Q: The target is the AbiEi antitoxin C-terminal domain-containing protein from Candidatus Dojkabacteria: MKYIDIQNNLRNLGVFTLNDIRMLDPDFREPALNDWLNNGWIKRIRRFWYADSSFNPEGYDYFFIANKIYSPSYISLESALSHYGFIPETTLQITSVSTRKTNLFDTQFGVFSYQSIKNNLYFGYEVIENNDRPFTLATPEKAILDYLYLHSEITGIEDLKGLRFNREIINSVVGKEKFNTYLNQFDNLELNNRYNILQEYLNA

The starting binder is a nanobody, numbered sequentially: EVQLVESGGGLVQAGESLRLSCAASGSISGLFPAGWYRQPPGKQREGVAAIISEDTIWYAESVKGRFAISKANAKNTVYLQMNSLRPEDTAVYYCKVKQALFGYWGQGTQVTVSS

A model of the two together, with the target as the first chain:
Amino acid sequence: MKYIDIQNNLRNLGVFTLNDIRMLDPDFREPALNDWLNNGWIKRIRRFWYADSSFNPEGYDYFFIANKIYSPSYISLESALSHYGFIPETTLQITSVSTRKTNLFDTQFGVFSYQSIKNNLYFGYEVIENNDRPFTLATPEKAILDYLYLHSEITGIEDLKGLRFNREIINSVVGKEKFNTYLNQFDNLELNNRYNILQEYLNA
Amino acid sequence: EVQLVESGGGLVQAGESLRLSCAASGSISGLFPAGWYRQPPGKQREGVAAIISEDTIWYAESVKGRFAISKANAKNTVYLQMNSLRPEDTAVYYCKVKQALFGYWGQGTQVTVSS
């Protein structure tokens, strides 16, 4: 099967793997993938992940890419904090949480990073519709709690100053019912200690 | 690319109301955090109100109870209803929308409240 025969199907996926190609062409031989790369018909995002050469991500496509190339995962941490306006816009690095090992991919579409979290803490995210390219994003509450949980260097209010939190916006979320429910689900003393530090910082 | 156009500003008397609109066009989809900011004469830009998520709206203390932010998803439009206006509300008002990593700003609309 020639690339032109399946190009539209692969374009509709946005990003795809060898397995996705084989769902369309069960007899597909991997050496042909190298030919498609060399001809400039597809481009590599990372090992095992490709896109049609016309793929030009914008807006939420970056969150979609992050979820696809290292799954399971959801957008959290600095990317989610910035998305909700709790902190200023960050550099083009998309930060996620995963139950897989901590990892990072430096790609032509930016840097994608993943912090490992225990299976029982993999909650507090939502699937966001984005046409045919949905993505998974932490709620405002969970983005804050994931950050505090995963940043053990936070031992005093000075450790939070560099993030330049918008105190008024973040105070609209912390301490509310949903936030406290998620905080309790972590059941973690060190997280509670970091939350106390955050509260001291926000009220100073 | 997202483009934002504000409208609804103008000159009003203290105690009156205005409704600002921010129409978004281009590649906008799904949930979009959106907010209103203002720059009073000779001062830095400050936040006024924001839709942070479907469950969470924030207001600055100086406008709480007087202003209401809302959105009409079918029209890709964000509104700011401004009631009981005061001279200190005089500013250029800016709409901001977030799409993932990128923030987009409108050009601003002047609101002038005379005593």

A: All structures and binding outcomes here come from computation, not from experiments.

Q: The first trial is p.Gly103Phe in CDR3, where glycine grazes target Glu89. Is it correct that this variant is predicted to outperform the starting design, our baseline?

A: Incorrect; it underperforms badly, with no reliable pose. There may be no room for a ring here.

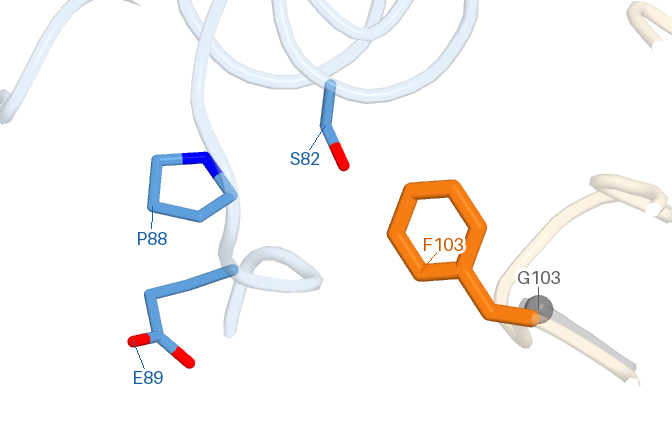
Mutation p.Gly103Phe near target Ser82, Pro88 and Glu89, with the old side chain gray, the new one orange and target residues blue. Dashes in these pictures mark polar contacts in a single prediction; a bond that most other predictions lack is treated as absent in the text.

Q: CDR1's Leu31 has no steady target contact. Does p.Leu31Val outperform the baseline in predicted binding?

A: No, they perform alike. Valine meets target Ile128, but binder Ser29 loses its hydrogen bond to target Asn130, perhaps an even trade.

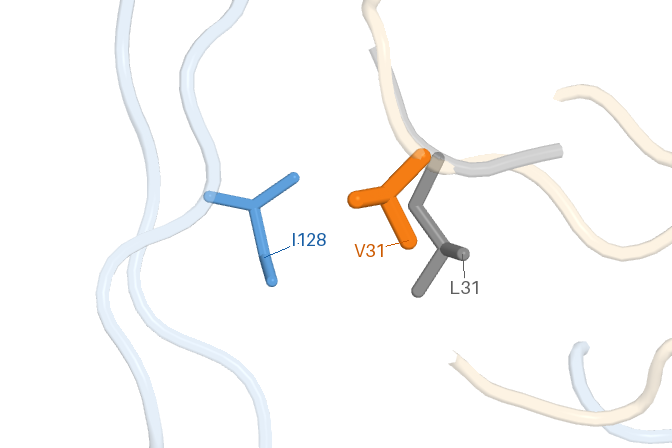
Mutation p.Leu31Val with target Ile128.

Q: CDR3's Gln99 rests against target Tyr60. Is p.Gln99Arg predicted to harm binding?

A: Yes, severely. No dependable pose emerges; arginine's length or charge may not fit.

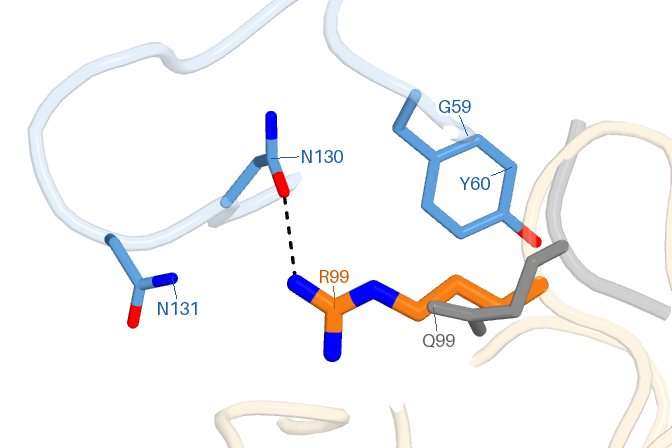
Mutation p.Gln99Arg near target Gly59, Tyr60 and Asn130.

Q: CDR2's Thr56 brushes target Glu141, Ser172 and Val173. Should p.Thr56Pro bind better or worse?

A: Much worse, by prediction, and its placement is uncertain. Proline restricts the backbone and may distort the loop.

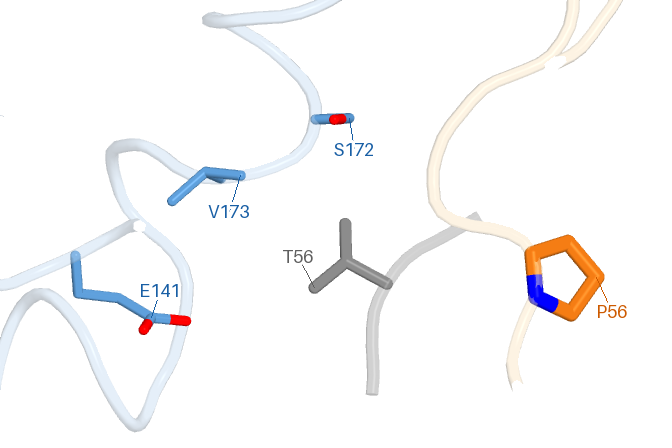
Mutation p.Thr56Pro, overlaid on the earlier pose, near target Glu141, Ser172 and Val173.

Q: Next, p.Ser29Asn comes with p.Ile52Gln. CDR1's Ser29 hydrogen-bonds to target Asn130, and CDR2's Ile52 lies against target Tyr84, Phe86 and Ile169. Is the pair predicted to weaken binding?

A: Yes, greatly, leaving no credible pose. Polar glutamine may suit that hydrophobic patch poorly, though either mutation could be responsible.

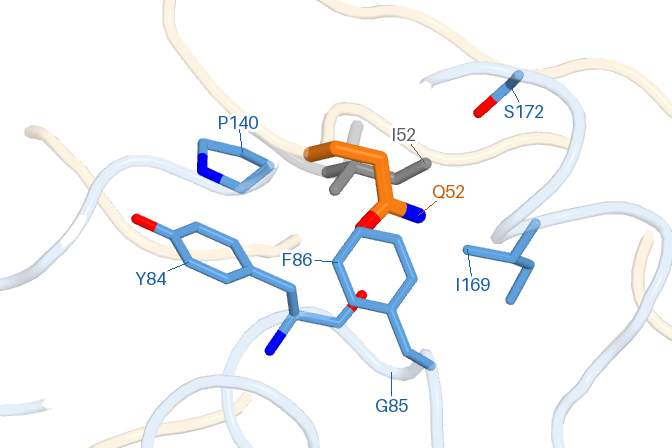
Mutation p.Ile52Gln near target Tyr84, Phe86 and Ile169.

Q: CDR3's Ala100 sits against target Tyr60 and Phe63. Is p.Ala100Leu expected to bind worse than the baseline?

A: Yes, far worse, without a trustworthy pose. The space beside those rings probably admits only a small side chain.

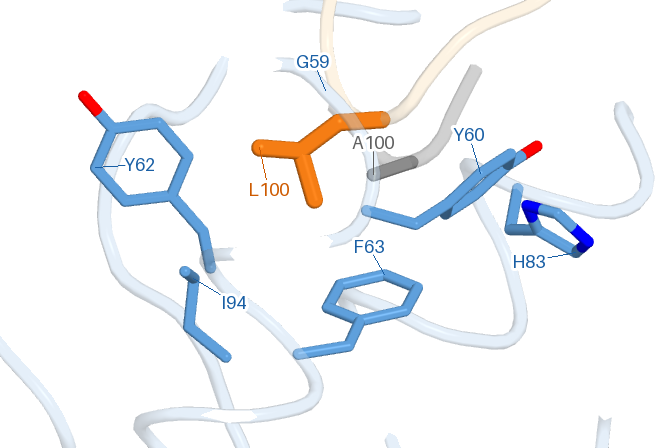
Mutation p.Ala100Leu near target Tyr60, Phe63 and His83.

Q: Now p.Gly30Ser joins p.Ile52Thr. CDR1's Gly30 has no stable contact, while Ile52 meets target Tyr84, Phe86 and Ile169. Is it correct that the pair improves predicted binding?

A: Incorrect; it falls far short and has no reliable pose. Again a more polar residue replaces Ile52, suggesting a hydrophobic preference, but neither trial isolates it.

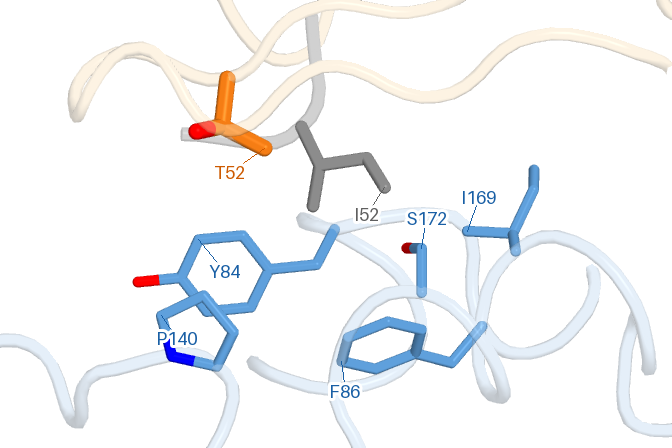
Mutation p.Ile52Thr, overlaid on the earlier pose, near target Tyr84, Phe86 and Ile169.

Q: In CDR1, Leu31 lacks steady contact and Phe32 grazes target Tyr60. Does p.Leu31Ile with p.Phe32Met outperform the baseline?

A: Yes, it is predicted to, and becomes the baseline. Ile31 still lacks steady contact, Met32 makes a backbone hydrogen bond to target Tyr60, and binder Ala100 reaches target Gly59. Flexible methionine may help the loop settle, though the credit belongs to the pair.

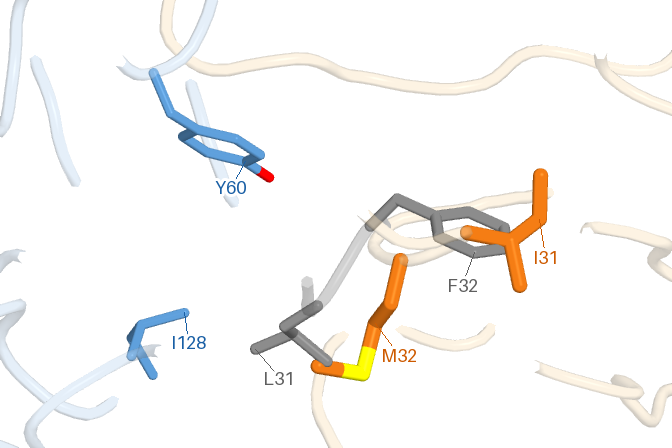
Mutations p.Leu31Ile and p.Phe32Met with target Tyr60 and Ile128.

Q: CDR2's Asp55 lightly touches target Lys178, and CDR3's Lys96 forms a salt bridge with target Glu89. Is p.Asp55Glu with p.Lys96Arg predicted to be harmful?

A: Yes, so the baseline stays. Both new residues form salt bridges with those partners, and binder Ser27 hydrogen-bonds to target Glu58, but Ala100 loses target Gly59. These contacts do not readily explain the drop.

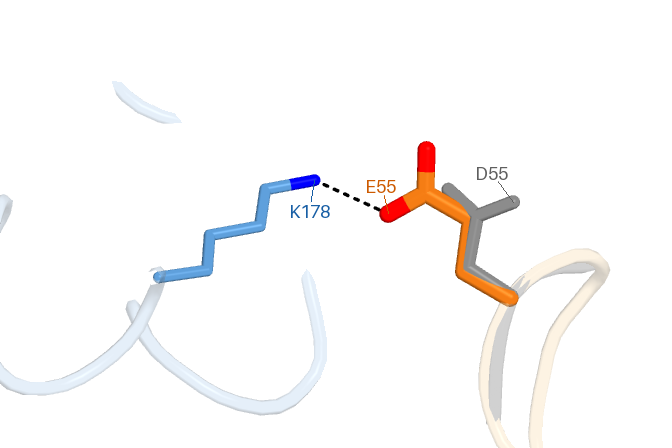
Mutation p.Asp55Glu with target Lys178.

Q: CDR3's Lys98 hydrogen-bonds to the backbone of target Ser82 and leans on His83. Should p.Lys98Met bind better or worse?

A: Better, by prediction, and it is carried forward. Methionine only skims target Tyr60, Ser82, His83 and Glu89, while binder Ser27 gains a hydrogen bond to target Glu58. Possibly an uncharged chain is easier to bury here.

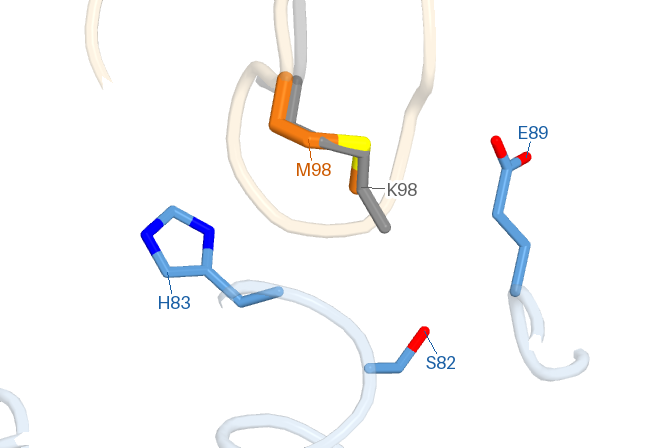
Mutation p.Lys98Met near target Ser82, His83 and Glu89.

Q: Binder Ile31 has no consistent contact. Does p.Ile31Val weaken predicted binding?

A: It is just equivalent, so isoleucine stays. Valine meets target Tyr60 and Ile128 and makes a backbone hydrogen bond to His83. However, binder Glu1 and Ser27 lose their hydrogen bonds to target Glu58, as does Ser29 to target Asn130. Gains and losses seem to cancel.

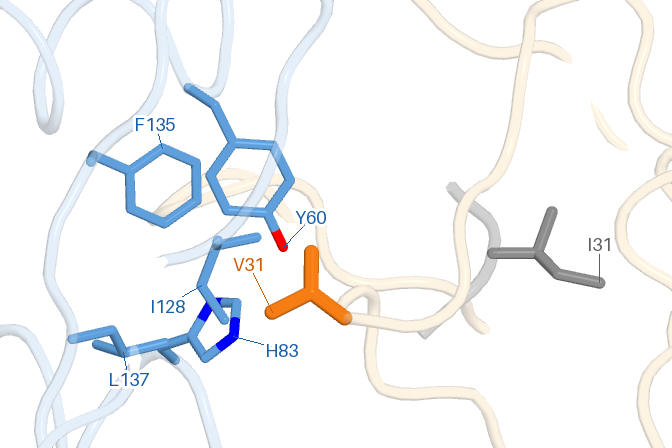
Mutation p.Ile31Val, with the old binder overlaid on the new pose, near target Tyr60, His83 and Ile128.

Q: CDR3's Leu101 nestles against target Phe63, Ser79 and Ile94. Is p.Leu101Ile expected to bind worse?

A: No, it should bind better, and becomes the baseline. Isoleucine keeps those contacts and adds target Leu92, although binder Trp58 loses its hydrogen bond to the backbone of target Glu168. Branching nearer the backbone may fit this largely hydrophobic pocket better.

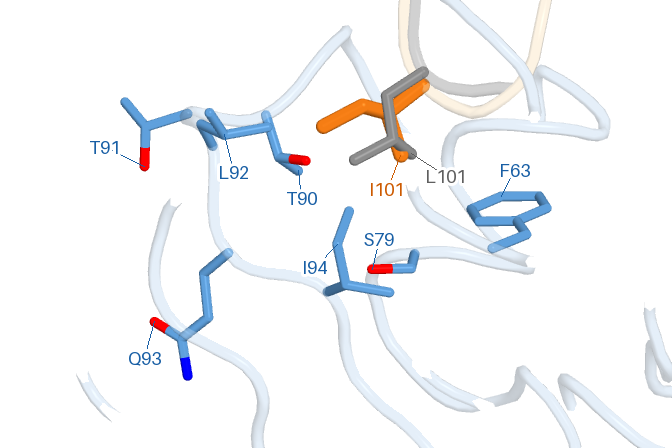
Mutation p.Leu101Ile among target Phe63, Ser79, Leu92 and Ile94.

Q: CDR2's Trp58 covers target Glu168, Ile169 and Ser172. Is it correct that p.Trp58Gln outperforms the baseline in prediction?

A: Incorrect; it underperforms. Glutamine keeps target Glu168 and Ser172 but not Ile169, and binder Ile52 loses target Phe86. The broad ring probably helps cover this hydrophobic patch.

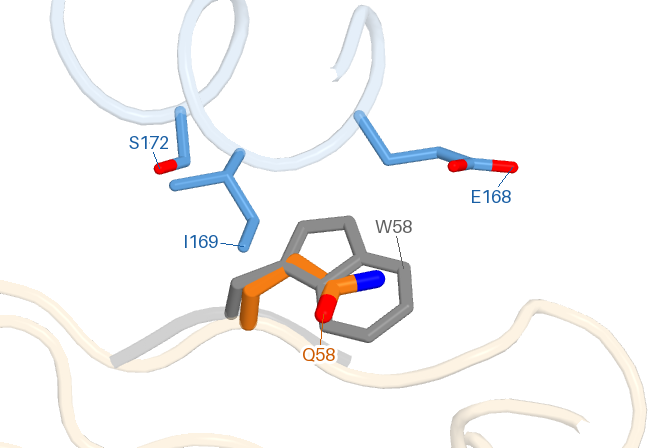
Mutation p.Trp58Gln with target Glu168, Ile169 and Ser172.

Q: Binder Ile101 contacts target Phe63, Ser79, Leu92 and Ile94. Does p.Ile101Glu outperform the baseline?

A: No, predicted binding is far worse. Glutamate still touches target Phe63 and hydrogen-bonds to Ser79, but loses Leu92 and Ile94. That bond probably cannot repay burying a charge.

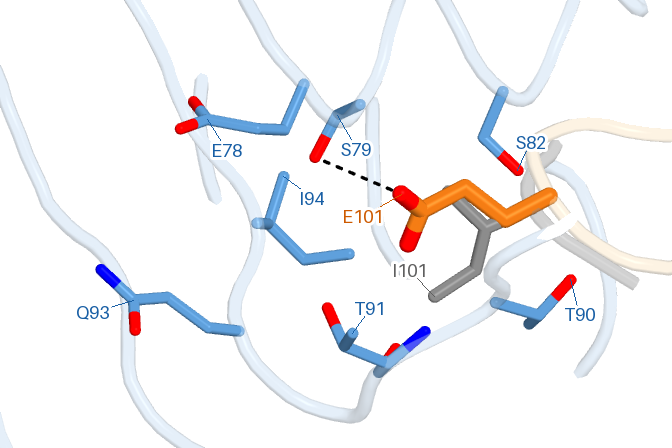
Mutation p.Ile101Glu near target Glu78, Ser79 and Ile94.

Q: CDR1's Pro33 rests on target His83, and CDR2's Ser53 on target Pro140. Is p.Pro33His with p.Ser53Val likely to be harmful?

A: No, it is predicted to be neutral, and the baseline stays. Both keep their partners and add target Tyr84, with histidine hydrogen-bonding to its backbone. Binder Met32 also packs more widely, but Asp55 loses a salt bridge to target Lys178, possibly offsetting the gains.

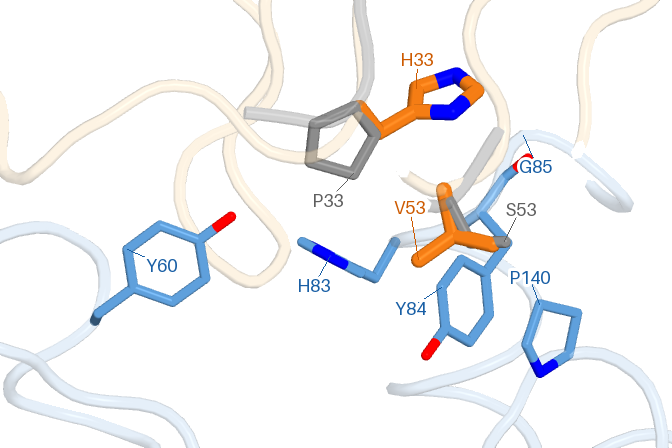
Mutations p.Pro33His and p.Ser53Val near target His83, Tyr84 and Pro140.

Q: With Ile101 against target Phe63, Ser79, Leu92 and Ile94, should p.Ile101Phe bind better or worse?

A: Worse; predicted binding drops. The ring keeps target Phe63 and Ile94 and reaches Tyr62, but loses Ser79 and Leu92. Shape seems to matter as well as hydrophobicity.

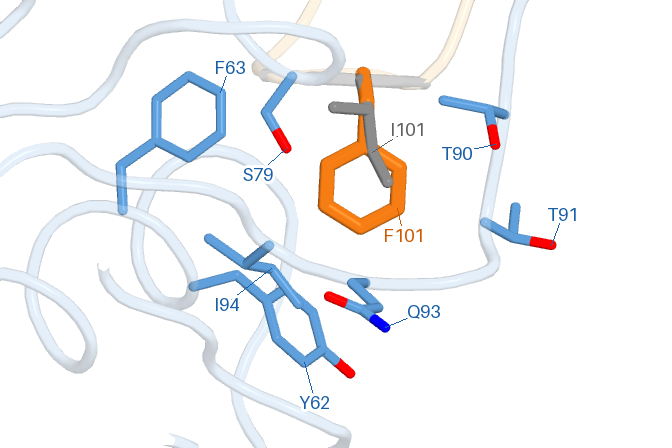
Mutation p.Ile101Phe near target Tyr62, Phe63, Ser79 and Ile94.

Q: Binder Ala100 touches target Gly59, Tyr60 and Phe63 and makes a backbone hydrogen bond to His83. Does p.Ala100Ile weaken predicted binding?

A: Yes, drastically, with no dependable pose. As with leucine, the extra bulk probably does not fit.

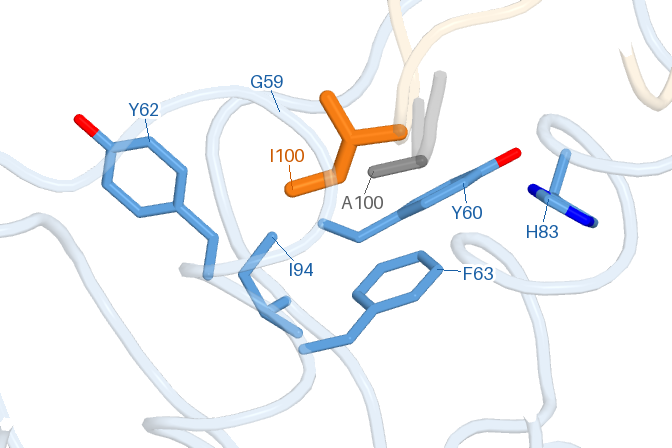
Mutation p.Ala100Ile near target Gly59, Tyr60, Phe63 and His83.

Q: Which design is best overall?

A: The one carrying p.Leu31Ile, p.Phe32Met, p.Lys98Met and p.Leu101Ile, predicted to bind far better than the start, with a confidently modelled interface: EVQLVESGGGLVQAGESLRLSCAASGSISGIMPAGWYRQPPGKQREGVAAIISEDTIWYAESVKGRFAISKANAKNTVYLQMNSLRPEDTAVYYCKVMQAIFGYWGQGTQVTVSS

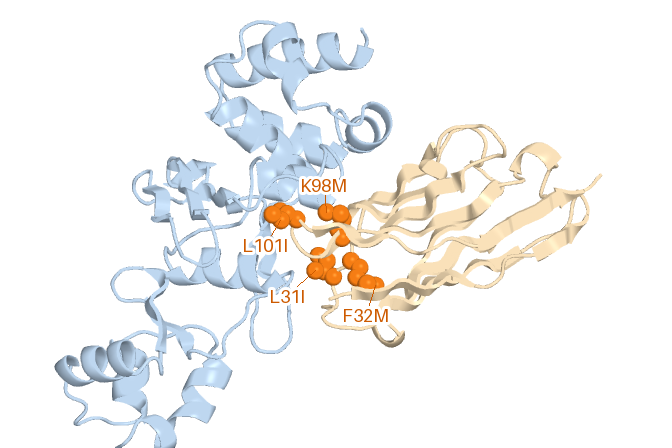
The final complex, with the target pale blue, the binder pale orange and side chains that differ from the start as orange spheres.

Q: What does this target want from a binder?

A: The predictions favor a closely fitted CDR3: small Ala100 against target Tyr60 and Phe63, and aliphatic Ile101 among target Phe63, Ser79, Leu92 and Ile94. Around them, they favor uncharged Met98 and keeping Gln99 and Gly103.

In CDR2, they favor aromatic Trp58 over target Ile169 and, less certainly, hydrophobic Ile52 against target Tyr84 and Phe86. Binder Asp55 and Lys96 pair with target Lys178 and Glu89, and lengthening both together is disfavored. CDR1 benefits from Ile31 with Met32 and tolerates valine at 31.

The predictions argue against bulk at binder positions 100 and 103, an acid or a ring at 101, arginine at 99 and proline at 56. Extra contacts alone do not reliably improve predicted binding.